Side-chain edits to a minibinder against a Synechococcus STAS domain protein

The site considered here, on a STAS domain-containing protein from an unclassified Synechococcus, poses a problem of mixed chemistry. Its largely helical surface sets nonpolar side chains among polar and charged ones, so a binder has to cover the former while leaving the latter with water or a suitable partner.

Target sequence: MSSVHVLSPTGILNGESGEALEEQIRTALESTTSPLLVDCSALTFMDSSGFGHLVVALKLARQQQRDLFLCGLSAQLLMVLQLTGTDKVFRMFESRQDCEDSLAATS

The starting design is a helical minibinder of 89 residues: DEEDDEELDDEEIDEYLDELLSEEALDALDAILELLAKKMKLDDGKGIDIDKVVKLIAEKRDEFTEALKGGNPEKARELFEKVIEEAAQ

Computed backbone of the complex, before any changes:
Amino acid sequence: MSSVHVLSPTGILNGESGEALEEQIRTALESTTSPLLVDCSALTFMDSSGFGHLVVALKLARQQQRDLFLCGLSAQLLMVLQLTGTDKVFRMFESRQDCEDSLAATS
Amino acid sequence: DEEDDEELDDEEIDEYLDELLSEEALDALDAILELLAKKMKLDDGKGIDIDKVVKLIAEKRDEFTEALKGGNPEKARELFEKVIEEAAQ
Repeated sequence: MSSVHVLSPTGILNGESGEALEEQIRTALESTTSPLLVDCSALTFMDSSGFGHLVVALKLARQQQRDLFLCGLSAQLLMVLQLTGTDKVFRMFESRQDCEDSLAATS
Repeated sequence: DEEDDEELDDEEIDEYLDELLSEEALDALDAILELLAKKMKLDDGKGIDIDKVVKLIAEKRDEFTEALKGGNPEKARELFEKVIEEAAQ
């Protein structure tokens, strides 16, 4: 039975919290084989440094052929992804439940 | 080949992500995000319609990504100011 490893950052995704999230993802990639989900529903803003760390985390997952998903994006976070064109690269779900439902249907 | 030719393949995606991580691209993005944060603060409850901003950015996606890849904060700021003006109408 598949599960997803969920990371739930809060507040502003900036240089410090982005670095912490990146490290949590690096650790999760080593400790589980599950897909990773960043639940963004408690994030209110992402600055350029936070975005950079999120991209590094995506690259780490891709290098290991692992999935990194997002859910619960606010309009501001979605705007950052659209500005950078990464909304076409990240797989996004409306909610954690939608992500879990999607994975159960395909696994 | 039909599978992913319309969209970038894995190597092309990874190269694009590397370009976005350049100091120049992140500086240009920072210029846009500073403008947004100021607009959200200054307008207090009469704020900009963020959903409309998101839609307009999506319509100009190629221009924004080109400005960010080139590390051109003035162009990125100019594009974003036009979006803000249009969203306020």

All structures and changes in binding described here are computed, and none is measured. Each variant is made from and compared with the baseline, the best design up to that point. Target residues are identified as such, and all others belong to the binder.

The first variant combines Leu20 to Gln, Leu29 to Ala and Ile57 to Leu. Both original leucines lie against target Phe51 and Thr84, while Ile57 meets target Met79, Gln82 and Leu83. The modelled interaction gets much weaker, and the starting design remains the baseline. The binder cannot be placed reliably, so its new contacts are unknown. Loss of nonpolar cover over target Phe51 is a plausible cause.

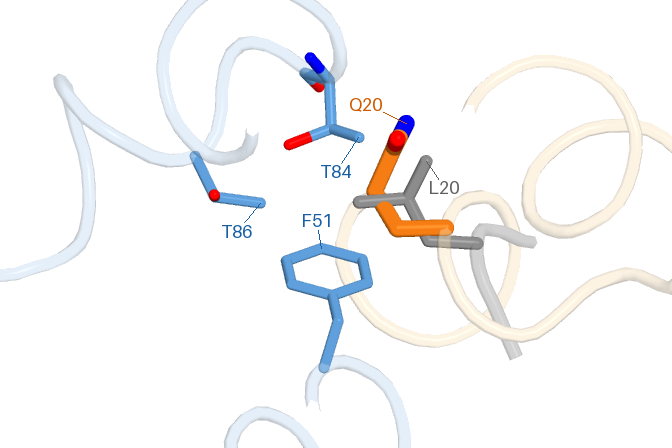
Leu20 to Gln near target Phe51, Thr84 and Thr86, with the old side chain gray, the new one orange and target residues blue. Dashes in these pictures mark polar contacts in a single prediction; a bond that most other predictions lack is treated as absent in the text.

Leu33 to Ile alters a helix 2 residue that rests on target Asp47 and Val80. The edit is predicted to be tolerated, with no clear gain, and is not kept. Isoleucine retains both partners and also reaches target Phe45 and Ser48, suggesting that touching more residues need not mean a better fit.

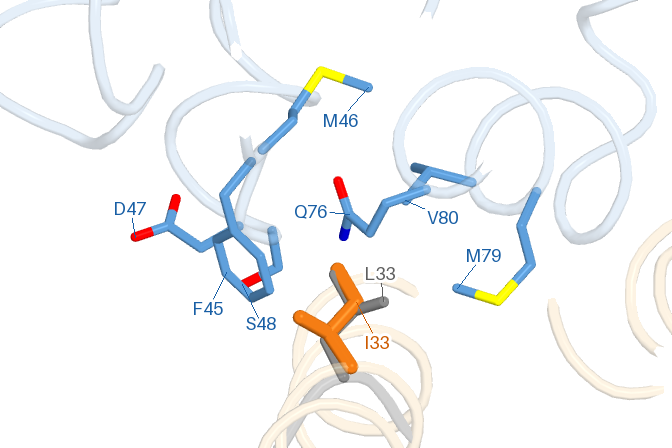
Leu33 to Ile among target Phe45, Asp47, Ser48 and Val80.

The next variant joins Ile13 to Trp, Asp14 to Ser and Arg61 to Trp. Ile13 touches target Arg62 and Val89, while Asp14 and Arg61 form salt bridges with target Arg62 and Asp87, respectively. The predicted effect is negative, and the baseline stands. Trp13 lies against target Lys88 and Val89, and Trp61 against target Thr84, but both salt bridges disappear, as does one from Asp10 to target Arg62. The aromatic contacts probably fail to repay the lost charge pairing.

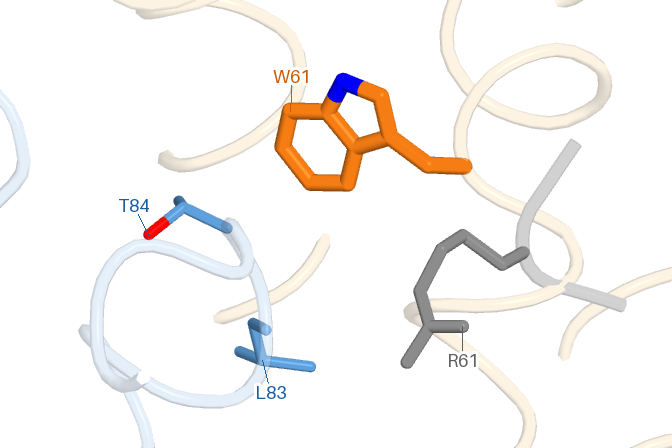
Arg61 to Trp beside target Leu83 and Thr84, with the old binder superposed on the new pose.

Leu68 to Ile changes a helix 3 side chain that contacts target Leu83 and Thr84. This edit is predicted to boost binding greatly and enters the baseline. Ile68 keeps only target Leu83, but Thr65 gains a backbone-to-backbone hydrogen bond with that residue, Leu26 reaches target Phe51, and Leu29 reaches target Val80. Moving the side-chain branch nearer the backbone may let the helices settle more favorably on the target.

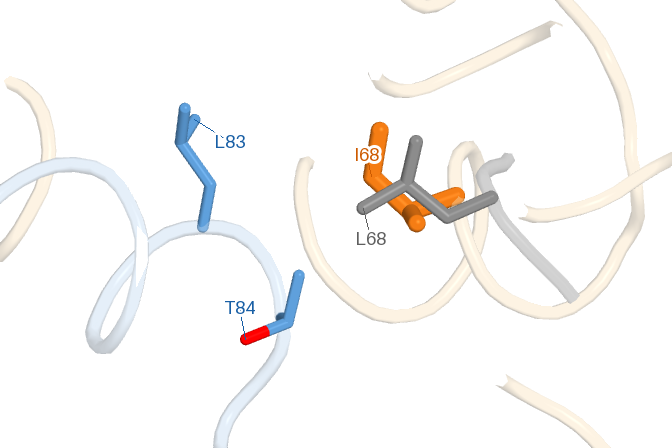
Leu68 to Ile beside target Leu83 and Thr84.

Leu20 to Gly, Leu36 to Met and Arg61 to Leu are applied together. Leu20 covers target Phe51 and Thr84, Leu36 touches target Met79, and Arg61 pairs with target Asp87. The combination is predicted to be severely damaging and is discarded. Met36 extends to target Phe45 and Gln76, but Gly20 makes no lasting contact, and Leu61 lies on target Gln82 and Leu83 without a salt bridge. Glycine probably leaves a gap and loosens helix 1, although its share of the loss is not isolated.

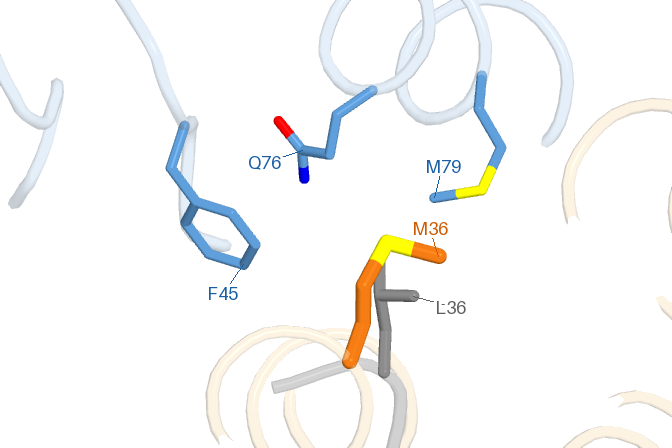
Leu36 to Met with target Phe45, Gln76 and Met79.

Another variant carries Asp14 to His, Val54 to Leu and Ile57 to Met. Asp14 pairs with target Arg62, Val54 touches target Ala75 and Met79, and Ile57 touches target Met79 and Leu83. The modelled interaction gets stronger, and all three edits are carried forward. His14 hydrogen bonds to target Lys59 and meets target Gln63, Leu54 adds target Gln76, and Met57 keeps the same partners. Arg61 also gains a hydrogen bond to the backbone of target Gln82. A better fit along helix 3 may contribute, but no single edit can be credited.

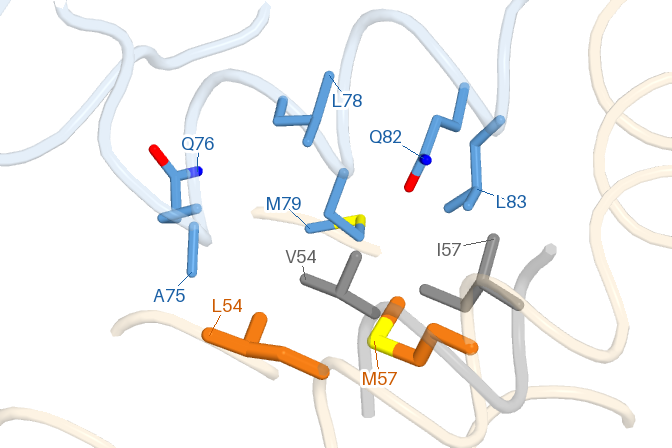
Val54 to Leu and Ile57 to Met facing target Ala75, Gln76, Met79, Gln82 and Leu83.

Leu17 to Ile, Ala37 to Ile and Ile68 to Val follow. Leu17 sits against target Val55, Leu58 and Lys59, Ala37 against target Phe45, and Ile68 against target Leu83. The set is predicted to diminish binding sharply and is dropped. Both new isoleucines keep their predecessors' partners, but Val68 only grazes the target and Met40 loses target Phe45. Valine may be too short at position 68, or the added branching near the backbone may fit poorly at 17 and 37.

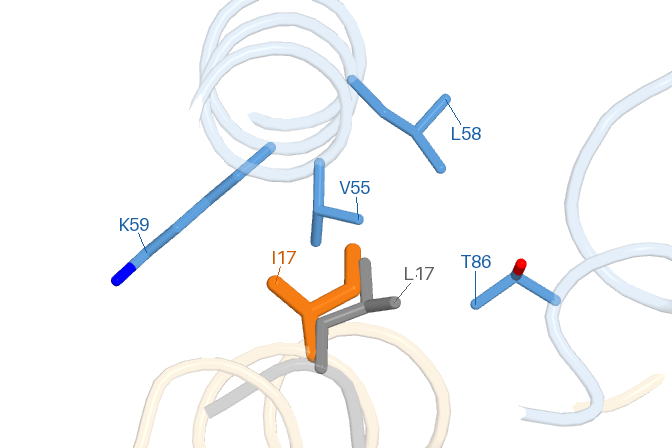
Leu17 to Ile among target Val55, Leu58, Lys59 and Thr86.

The next edits are Asp5 to Ile, Leu54 to Ile and Glu81 to Asp. Neither Asp5, in the N-terminal loop, nor Glu81, in helix 4, contacts the target consistently, whereas Leu54 meets target Ala75, Gln76 and Met79. The predicted effect is positive, making this variant the baseline. Ile5 now lies against target Gly85 and Lys88, and Glu6 also reaches that lysine. Ile54 keeps the same partners and Asp81 stays unengaged. The added loop contact is a plausible explanation, though the edits are not separated.

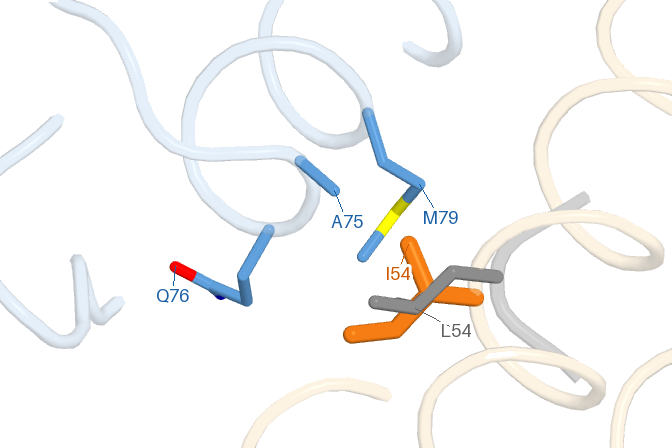
Leu54 to Ile beside target Ala75, Gln76 and Met79.

Asp10 to Glu, His14 to Asp and Asp27 to Glu come as a group. Asp10 pairs with target Arg62, His14 contacts target Lys59 and Gln63, and Asp27 has no regular target partner. The modelled interaction is essentially unchanged, so the baseline is retained. Glu10 and Asp14 both form salt bridges with target Arg62, while Glu27 remains free. The restored charge pair may offset the lost histidine contacts.

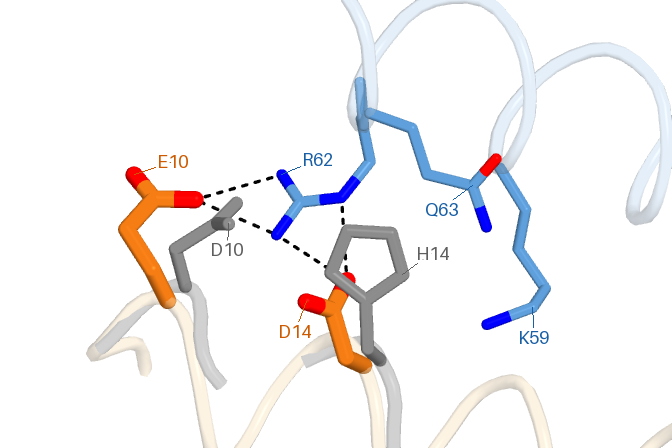
His14 to Asp and Asp10 to Glu near target Lys59, Arg62 and Gln63.

Leu33 to Ile is applied again, now to the current baseline, where leucine still touches target Asp47 and Val80. Here the edit is predicted to be damaging, and leucine stays. Ile33 again adds target Phe45 and Ser48, but Leu36 and Met40 lose target Phe45, and Ile54 loses target Gln76. It appears to disturb neighboring contacts that the starting design lacks, which would explain why the same edit is neutral there.

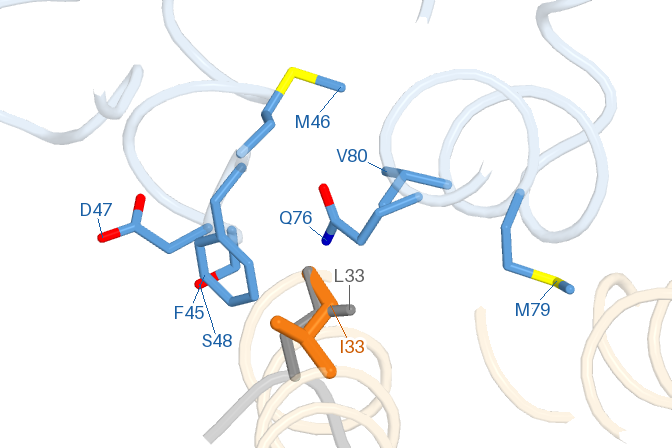
Leu33 to Ile with target Phe45, Asp47, Ser48, Gln76 and Val80.

Asp10 to Glu, on its own, lengthens a helix 1 side chain that pairs with target Arg62. The predicted effect is neutral, and the edit is not adopted. Glutamate preserves the salt bridge and also lies against the arginine, so the length of the acidic side chain seems to matter little.

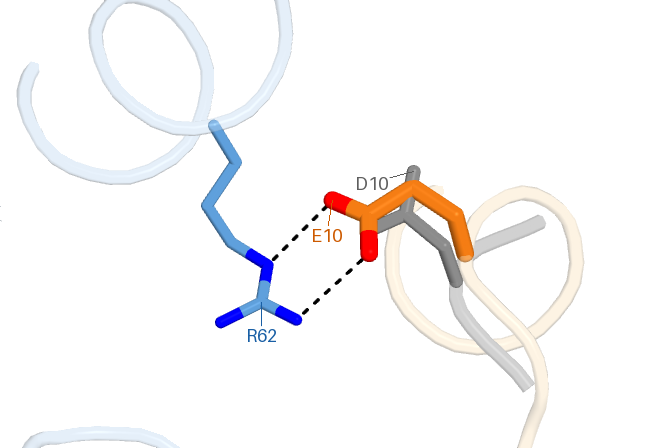
Asp10 to Glu beside target Arg62.

A further variant combines His14 to Asp, Asp30 to Gln and Met57 to Ile. His14 hydrogen bonds to target Lys59 and Asp30 to target Ser48, while Met57 rests on target Met79 and Leu83. The modelled interaction gets weaker, leaving the baseline in place. Asp14 pairs with target Arg62, Gln30 adds a hydrogen bond to the backbone of target Ser48, and Ile57 adds target Gln82. However, Leu36 and Met40 again lose target Phae45, and Ile54 loses target Gln76. The binder may have shifted in a way that costs more than the new polar contacts return.

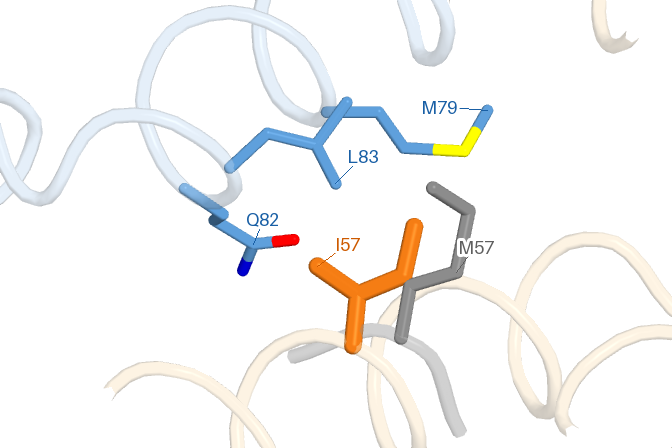
Met57 to Ile near target Met79, Gln82 and Leu83, with the old binder superposed on the new pose.

Met40 to Arg replaces a helix 2 residue that touches target Phe45. The edit is predicted to diminish binding and is not kept. Arginine touches the same residue, so the contacts alone do not explain the result. Placing a charge against nonpolar surface may carry a cost in lost hydration.

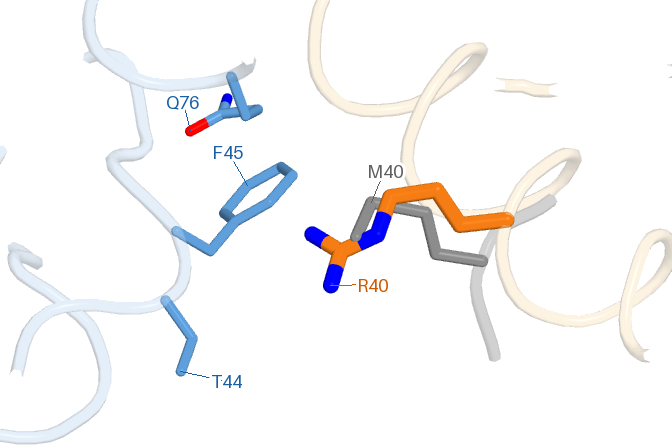
Met40 to Arg with target Thr44, Phe45 and Gln76.

Leu26 to Val, Ile32 to Gln and Ala37 to Val all fall in helix 2. Leu26 contacts target Phe51, Ile32 brushes target Leu83, and Ala37 meets target Phe45. The predicted effect is strongly negative, and the variant is set aside. Val26 no longer reaches target Phe51, and polar Gln32 lies against target Leu83. Val37 keeps target Phe45 while Leu36 and Met40 lose it. Poorer cover of both aromatic rings is a likely contributor.

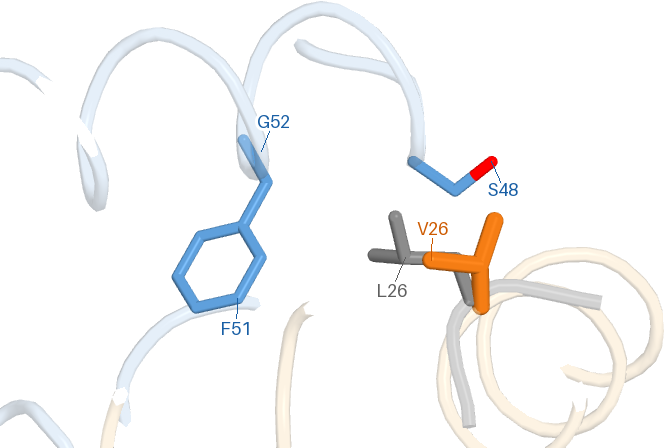
Leu26 to Val near target Ser48, Phe51 and Gly52.

Glu6 to Asn changes a loop residue that lies against target Lys88. The edit is predicted to be tolerated without benefit, so glutamate remains. Asparagine makes only a glancing contact with the lysine, which suggests that this position contributes little.

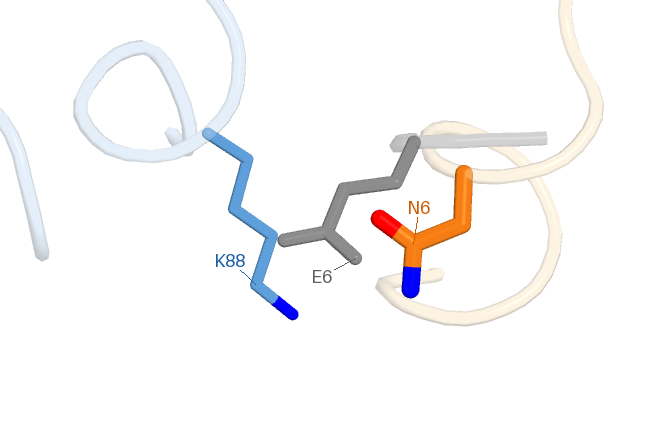
Glu6 to Asn beside target Lys88.

Leu17 to Val is combined with Arg61 to Ser and Thr65 to Gln. Leu17 touches target Val55, Leu58 and Lys59, Arg61 engages target Asp87 and the backbone of target Gln82, and Thr65 hydrogen bonds to the backbone of target Leu83. Together the edits are predicted to diminish binding, and none is kept. Val17 loses target Leu58, and Ser61 touches target Gln82 and Leu83 without either polar interaction. Gln65 meets target Thr84 but, of the hydrogen bonds, keeps only the one between backbones. Any of these losses could contribute.

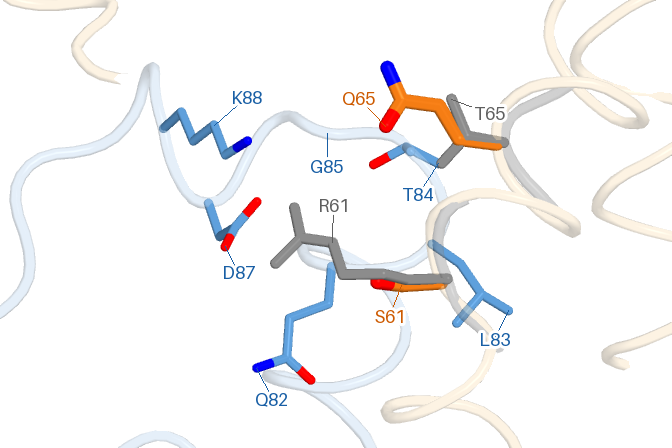
Arg61 to Ser and Thr65 to Gln facing target Gln82, Leu83, Thr84, Asp87 and Lys88.

The best design overall is the eighth variant, which is predicted to bind far more strongly than the start and has a confidently modelled interface. Its net edits are Asp5 to Ile, Asp14 to His, Val54 to Ile, Ile57 to Met, Leu68 to Ile and Glu81 to Asp.

Final sequence: DEEDIEELDDEEIHEYLDELLSEEALDALDAILELLAKKMKLDDGKGIDIDKVIKLMAEKRDEFTEAIKGGNPEKARELFDKVIEEAAQ

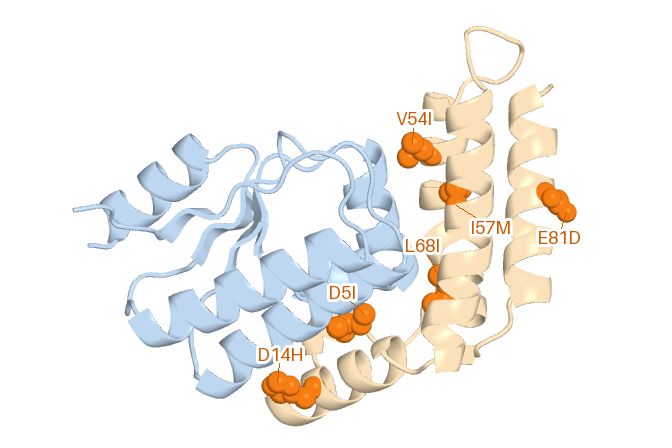
The whole final complex, with the target pale blue, the binder pale orange and side chains that differ from the start shown as orange spheres.

The predictions favor a binder with a closely fitted nonpolar center. Leucines at 17 and 21 cover target Val55, leucines at 20, 26 and 29 cover target Phe51, and Leu36, Ala37 and Met40 gather at target Phe45. Ile54, Met57, Phe64 and Ile68 follow the target helix bearing Met79 and Leu83. Single edits give the clearest support to isoleucine over leucine at 68, methionine over arginine at 40 and, in the later baseline, leucine over isoleucine at 33.

Around that center, the favored design has an acidic residue at 10 for target Arg62, Asp30 for target Ser48, Arg61 for target Asp87 and Thr65 for the backbone of target Leu83, with Ile5 possibly extending the interface. Position 6 accepts glutamate or asparagine, and position 14 appears to accept histidine or aspartate. On the less certain evidence of combined edits, the predictions argue against smaller or polar replacements for the central leucines, larger residues at 37, valine at 68 and removal of Arg61.